# Fitting a nanobody to a charged face of a dehydrogenase domain

This site posed a problem of mixed chemistry. Glutamates and arginines lay close together on a short helix, flanked by loops with exposed backbone groups and little greasy surface. A binder had to cover those patches while finding partners for the polar groups it took out of water.

The target was an aspartate/homoserine dehydrogenase NAD-binding domain-containing protein from Thioalkalivibrio. All structures and binding effects described here were computed, and nothing was measured.

Target sequence: MAIQIAIVGLGRVGGRFLELLLDSDTPGMEISAVSEQGDTDGRKLAQARGIPVESVEEILARGDQVDVVYDLTGQAEVRQRLREGMQRGGNCHTVVAPEVMAHLTWSLLTHEAPPDVHANMGY

Starting nanobody: QVQLVESGGGLVQPGGSLRLSCAASRSLSDFSRVGWYRQAPGKERESVASHFSNGNIYYADSVKGRFTISRDNAKNTVYLQMNSLKPEDTAVYYCTTLEKGATELSWGQGTQVTVSS

A model of the two together, with the target as the first chain:
């Protein structure tokens, strides 16, 4: 059983993170869905690879079928929508991972020091 | 590998109804998600409705209250009941599935829905 991952935000950080995960071909993890409202390179990559592109609300509707949601938007509104949606759905399973967790994942996959986790991220 | 065959598209007047069907070549229990995307001319594909294997259902805001997704596990068929159709609903509608344990969606060939007077 593979760990099911969703990525919310495919701007500069999220798009590069998606690319890293896809290039790593790491067994035991899979990308269930991604969310990006803009016409970013990350969204185009997801579409080209056949990954479901969904709204935050559609990802939330998946419920406990998603193990980890990486919130890479840098937006407090998105974090609140994720938190509230999980409470409303009774989801005690899914973990929301902030950007620092993506940087940790990056470091483990690339064997390099993590990037500056305090850098201000925009979309 | 799954084959998905859509049917039920066509030309309909505004306010009309259509029911789309999607016959899957495998048991619907194989999928974590079954659902429908659509693509209007010149626009990106968008998810319209999803039925997840845990029973949860999603609808895009633009179709809530007008569209209903359902499934018949005995016939391996997914349906989209489309009521109160608007010209904005004109698109190619694709049946889509995500196999349990997979990342890549499977797509049908699509069925055209045209809402025009």
């Amino acid at each position: 059983m593979a760990i099911q991952i969703a990525i919310v935000g495919l701007g500069r950080v999220g798009g590069r993170f998606l690319e890293l995960l896809l290039d790593s071909d790491t067994p035991g993890m899979e990308i269930s869905a991604v969310s990006e409202q803009g016409d970013t390179d990350g969204r185009k990559l997801a579409q080209a690879r056949g990954i479901p592109v969904e709204s935050v609300e559609e990802i939330l509707a998946r419920g406990d079928q998603v193990d980890v949601v990486y919130d890479l938007t840098g937006q407090a509104e998105v974090r609140q929508r994720l938190r509230e949606g999980m409470q409303r759905g009774g989801n005690c399973h899914t973990v929301v991972a902030p950007e620092v967790m993506a940087h940790l994942t990056w470091s483990l996959l690339t064997h390099e020091a993590p990037p500056d986790v305090h850098a201000n991220m925009g979309y | 590998q799954v084959q998905l065959v859509e049917s039920g598209g066509g030309l309909v007047q505004p306010g009309g109804s259509l029911r789309l069907s999607c016959a899957a070549s495998r048991s619907l229990s194989d999928f974590s998600r079954v659902g429908w995307y659509r693509q209007a001319p010149g626009k990106e594909r968008e998810s319209v409705a999803s039925h997840f294997s845990n029973g949860n259902i999603y609808y895009a805001d633009s179709v809530k209250g007008r569209f209903t997704i359902s499934r018949d596990n005995a016939k391996n068929t997914v349906y989209l009941q489309m009521n109160s159709l608007k010209p904005e609903d004109t698109a190619v509608y694709y049946c889509t599935t995500l196999e349990k344990g997979a990342t890549e969606l499977s797509w049908g060939q699509g069925t055209q829905v045209t809402v025009s007077s």

Numbering runs sequentially along each chain, without an antibody scheme, and all mutations were in the binder. Initially, CDR2 lay along the target's E57–Q65 stretch, while CDR3 met its I31 and G50–P52 loop.

## Trial 1: S53→D + E104→V

The pair made a better predicted binder than the start and became the running best. In CDR2, D53 kept serine's hydrogen bond to target Q65. In CDR3, V104 rested against target G50 as glutamate had, perhaps at less cost because it had no charge to desolvate. Target Q65 also gained a backbone hydrogen bond from binder S32 and contact with F52, while losing its packing against N54. Neither mutation was tested alone, so the credit stayed shared.

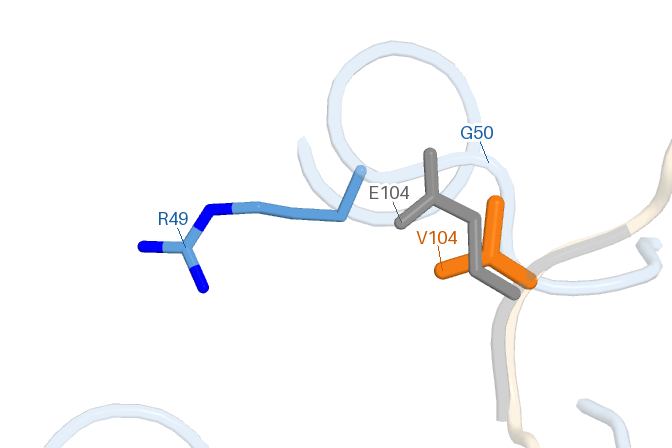
E104→V beside target R49 and G50, with the old side chain gray, the new one orange and target residues blue. These views use one predicted model apiece and draw its polar contacts as dashes; the text follows the consensus of the predictions, so the two can differ.

## Trial 2: F52→R + N54→E

Predicted binding was far weaker, and the variant could not be placed reliably. In CDR2, F52 had covered target A61, R62 and Q65, while N54 hydrogen-bonded to target D64 and the R62 backbone. Each new charge may have faced its own kind, arginine near R62 and glutamate near D64.

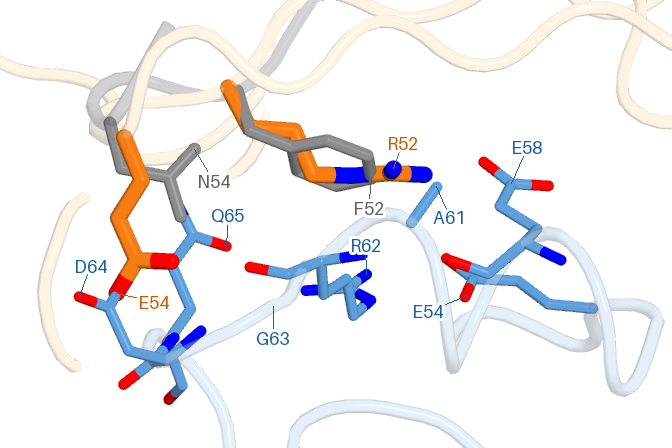
F52→R + N54→E laid onto the earlier design's pose, near target E58, A61, R62, D64 and Q65.

## Trial 3: F52→L + T103→K

This variant ranked far lower, with no dependable binding geometry. Leucine kept position 52 hydrophobic but gave up the broad ring. In CDR3, T103 had touched target I31 and I51 and hydrogen-bonded to the I31 backbone, a setting that seemed ill suited to a long, charged lysine. Either mutation could have been responsible.

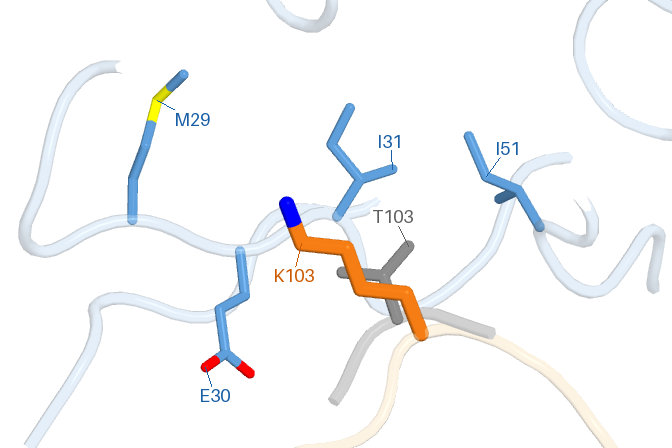
T103→K near target M29, E30, I31 and I51.

## Trial 4: S50→D + T103→I

The result was a much poorer predicted binder whose placement was uncertain. Binder S50, in CDR2, had hydrogen-bonded to target E58, so aspartate probably set one acid against another. Isoleucine at 103 also removed threonine's hydroxyl, and the two effects could not be separated.

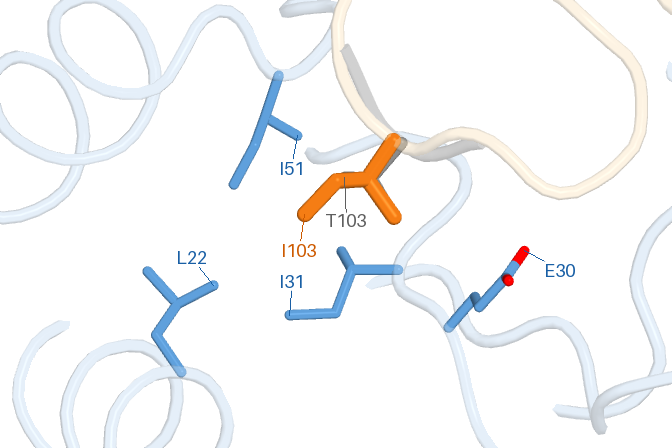
T103→I laid onto the earlier design's pose, among target L22, E30, I31 and I51.

## Trial 5: N54→R + T103→M

This design was predicted to bind far more weakly. R54 formed a salt bridge with target D64 and touched Q65, but lost asparagine's bond to the R62 backbone. M103 lay against target E30 and I31, giving up I51 and the I31 backbone bond. Binder S32 and F52 also let go of Q65. The new salt bridge apparently could not offset these losses.

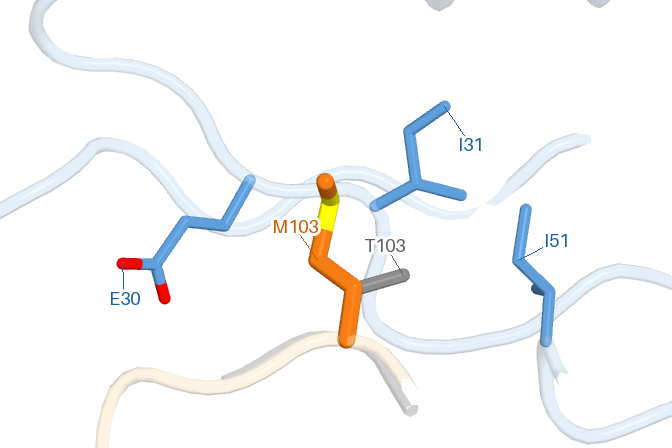
T103→M beside target E30, I31 and I51.

## Trial 6: L105→Y

Tyrosine alone ranked far below the running best. L105, in CDR3, had rested on target P52 and made a backbone-to-backbone hydrogen bond with G50. Y105 kept P52 and hydrogen-bonded to target E54, which also paired with binder R33, but the G50 bond disappeared. So did contacts from binder S50 to E58, F52 to Q65 and Y58 to A61. The larger ring may have pushed the nanobody out of register.

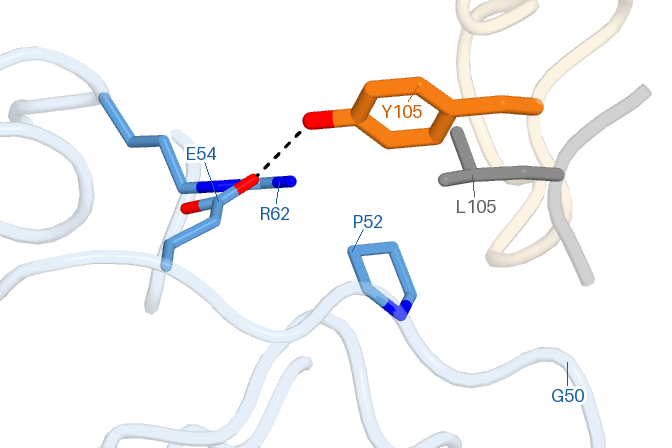
L105→Y near target G50, P52, E54 and R62.

## Trial 7: F52→Q

With this single mutation, predicted binding became much weaker and no trustworthy complex emerged. Glutamine replaced the ring spanning target A61, R62 and Q65 with a flexible, polar chain. This isolated position 52 and suggested that its flat, nonpolar surface mattered, consistent with the earlier arginine and leucine variants.

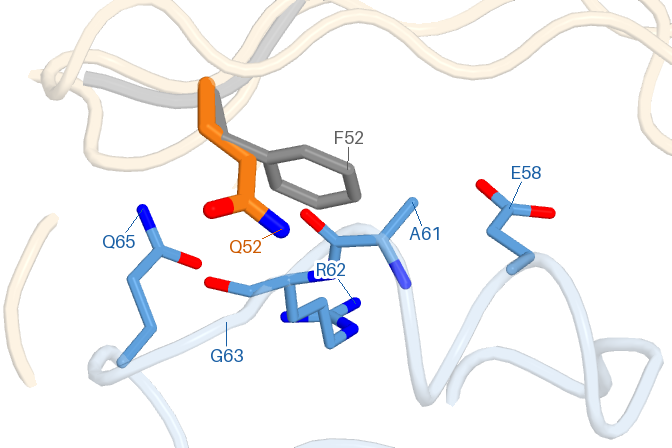
F52→Q laid onto the earlier design's pose, near target E58, A61, R62 and Q65.

## Trial 8: L98→H

Histidine gave a better predicted binder and was carried forward with D53 and V104. L98, in CDR3, had only grazed target S32, P52 and R62, whereas H98 settled against S32 and P52. A flat, polar ring plausibly fitted that partly polar surface better. The backbone of binder G101 also gained a hydrogen bond to target E30. T103 lost its hydrogen bond and packing with target I31, so those contacts appeared dispensable.

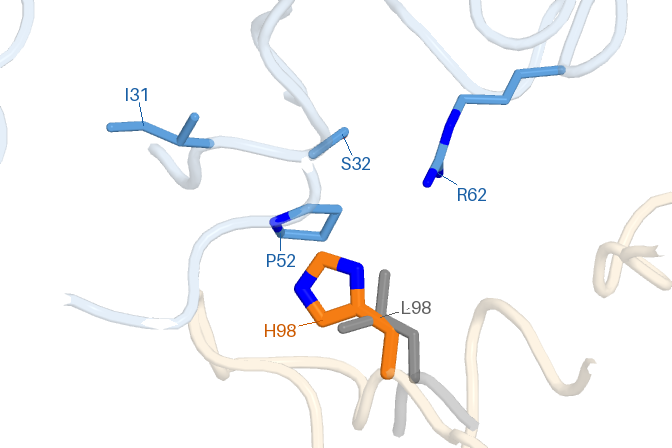
L98→H among target I31, S32, P52 and R62.

## Trial 9: F52→G + G101→S

Against the new running best, this pair ranked far lower and lacked a reliable pose. Glycine left no side chain to cover target A61, R62 and Q65. Serine might have restricted the CDR3 backbone where G101 bonded to target E30, but losing the ring could have been enough.

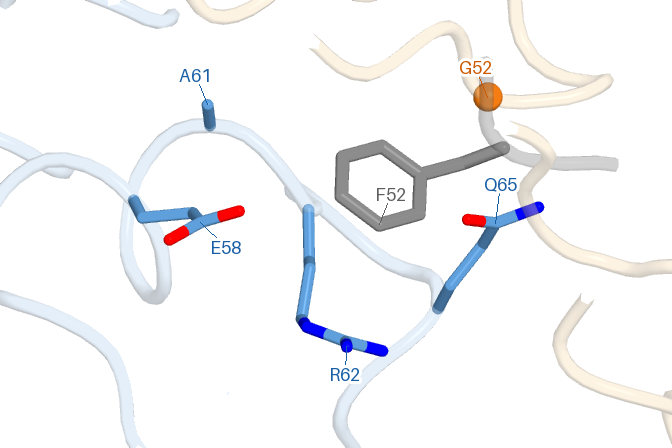
F52→G near target E58, A61, R62 and Q65.

## Trial 10: D53→R + L105→Y

Predicted binding was far weaker here, and the binder's position was unresolved. Arginine reversed the charge of the residue bonded to target Q65. Tyrosine again replaced the leucine at target G50 and P52. Since it had already been costly alone, little could be concluded about arginine.

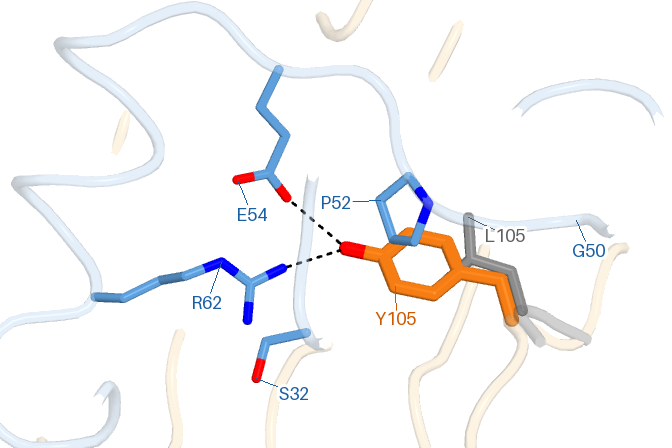
L105→Y near target S32, G50, P52, E54 and R62.

## Trial 11: R33→K + V104→I

The variant ranked about level with the running best, which stayed in place. In CDR1, K33 preserved arginine's salt bridge to target E58 and added one to E54, while remaining near the like-charged R62. I104 only brushed target R49 and G50, where valine had sat against G50. Both mutations may have been neutral, or their effects may have cancelled.

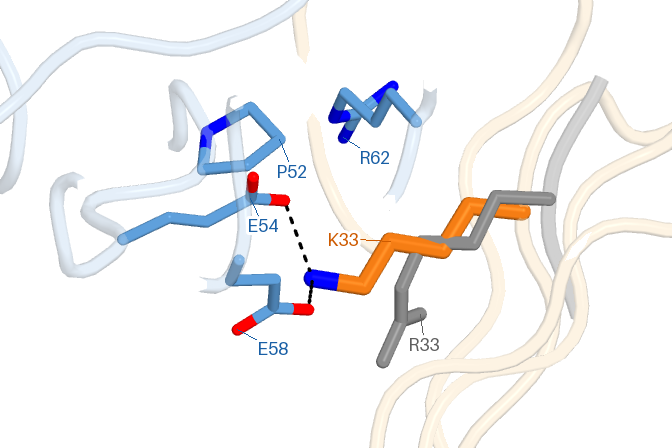
R33→K near target P52, E54, E58 and R62.

## Trial 12: N56→Y + Y58→R

These CDR2 mutations produced a much poorer predicted binder with no convincing placement. N56 had hydrogen-bonded to the target's A61 backbone, and Y58 had lain across E57, E58 and A61. Arginine might have seemed a match for those glutamates, but it removed the ring, while tyrosine at 56 replaced a compact amide with bulk. Their separate costs were unknown.

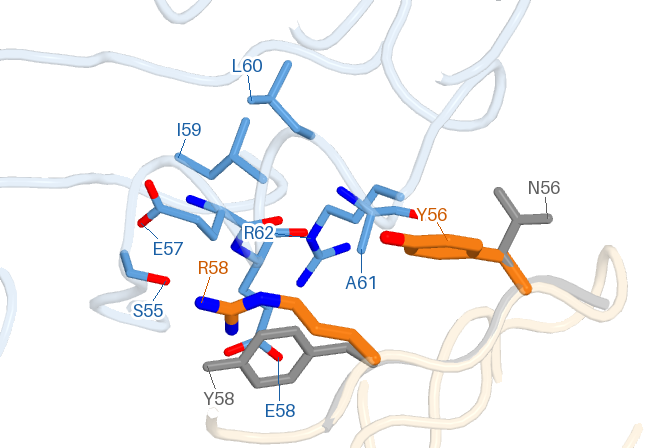
N56→Y + Y58→R laid onto the earlier design's pose, near target E57, E58, A61 and R62.

## Trial 13: N54→S

Serine was predicted to bind far more weakly. It hydrogen-bonded to the target's A61 backbone instead of reaching D64 and the R62 backbone. Binder S32, F52 and D53 all lost Q65. F52 gained contact with target E58, and framework Y37 bonded to the V53 backbone, suggesting a shifted pose. Together with the glutamate and arginine variants, this pointed to a need for asparagine's particular reach and neutral amide.

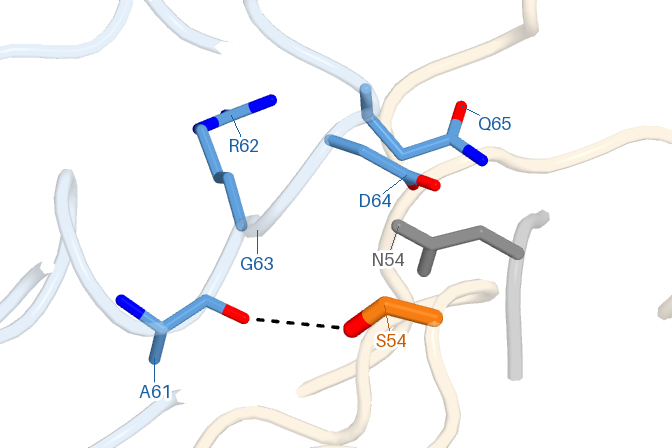
N54→S near target A61, R62, G63, D64 and Q65.

## Trial 14: Y58→N

This mutation ranked much lower. Asparagine touched only target E58, leaving E57 and A61 without the tyrosine's cover. Binder N54 lost target D64, binder S32 and F52 lost Q65, and framework E44 came near the like-charged target D39. The ring seemed to help seat all of CDR2.

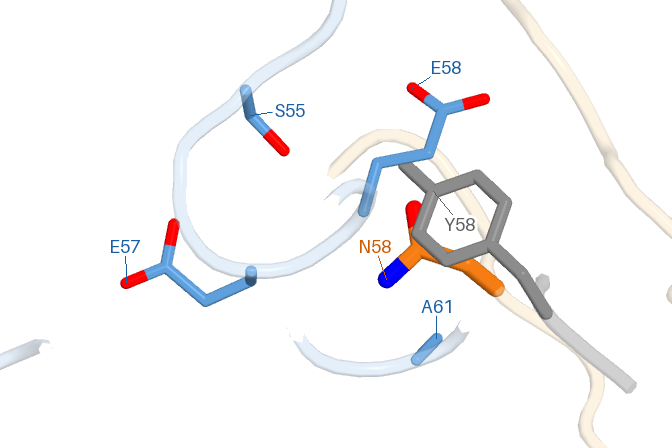
Y58→N beside target S55, E57, E58 and A61.

## Trial 15: S50→D

On its own, aspartate made predicted binding far weaker. Serine's hydrogen bond to target E58 gave way to a carboxylate pressed against E58 and close to target E54. Binder R33 also lost its salt bridge to E58. Repulsion was the likely cause, and it could have accounted for trial 4 as well.

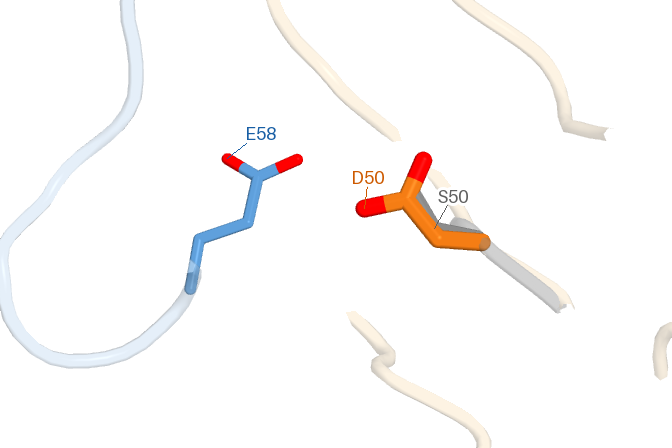
S50→D beside target E58.

## Trial 16: D53→N + L105→Q

The outcome was a far poorer predicted binder. N53 scarcely reached target Q65, where aspartate had hydrogen-bonded, and binder S32 and F52 lost Q65 too. Q105 kept leucine's contacts with target G50 and P52. Framework E44 lost a salt bridge to target R43 and approached D39, although binder R33 gained one to E54. The loosening around Q65 may have mattered, but neither mutation was isolated.

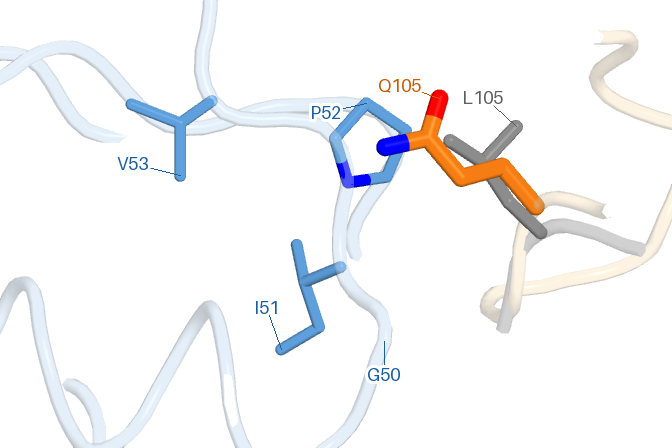
L105→Q along target G50, I51, P52 and V53.

## Trial 17: F52→S + Y58→A

The double mutant ranked far lower and could not be positioned with confidence. Both CDR2 rings were gone, leaving small side chains to face target E57, E58, A61, R62 and Q65. This agreed with the large predicted losses from replacing either ring alone.

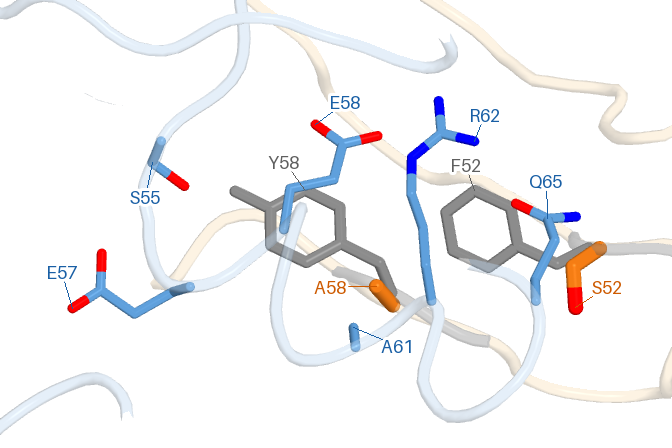
F52→S + Y58→A laid onto the earlier design's pose, near target E57, E58, A61, R62 and Q65.

## What this target asked of a binder

The overall best came from trial 8 and carried S53→D + L98→H + E104→V. It was a far better predicted binder than the start, with a confidently modelled interface.

Final nanobody: QVQLVESGGGLVQPGGSLRLSCAASRSLSDFSRVGWYRQAPGKERESVASHFDNGNIYYADSVKGRFTISRDNAKNTVYLQMNSLKPEDTAVYYCTTHEKGATVLSWGQGTQVTVSS

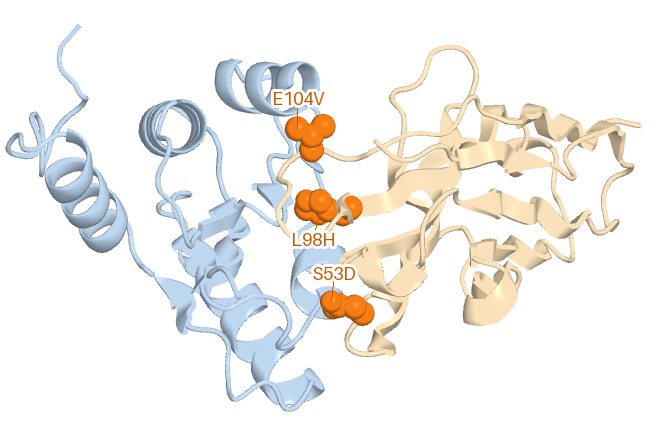
The final complex, with the target pale blue, the binder pale orange and side chains that differ from the start as orange spheres.

The predictions favored aromatic rings at binder positions 52 and 58, lying over the target's helix, and asparagine at 54 to link its R62 backbone and D64. Target E58 was best met by a neutral hydroxyl at binder 50 and a positive charge at 33. Binder D53 and the S32 backbone held target Q65, a contact repeatedly loosened in lower-ranked variants.

In CDR3, the predictions favored histidine at 98 against target S32 and P52, and leucine at 105 with its backbone bonded to G50. Valine at 104 was supported only together with D53, and binder positions 56, 101 and 103 were never tested alone.

They disfavored an acid facing target E58, loss of either CDR2 ring, a shorter side chain at 54 and tyrosine at 105. New salt bridges did not rescue predicted binding in variants that had lost the existing packing and backbone hydrogen bonds.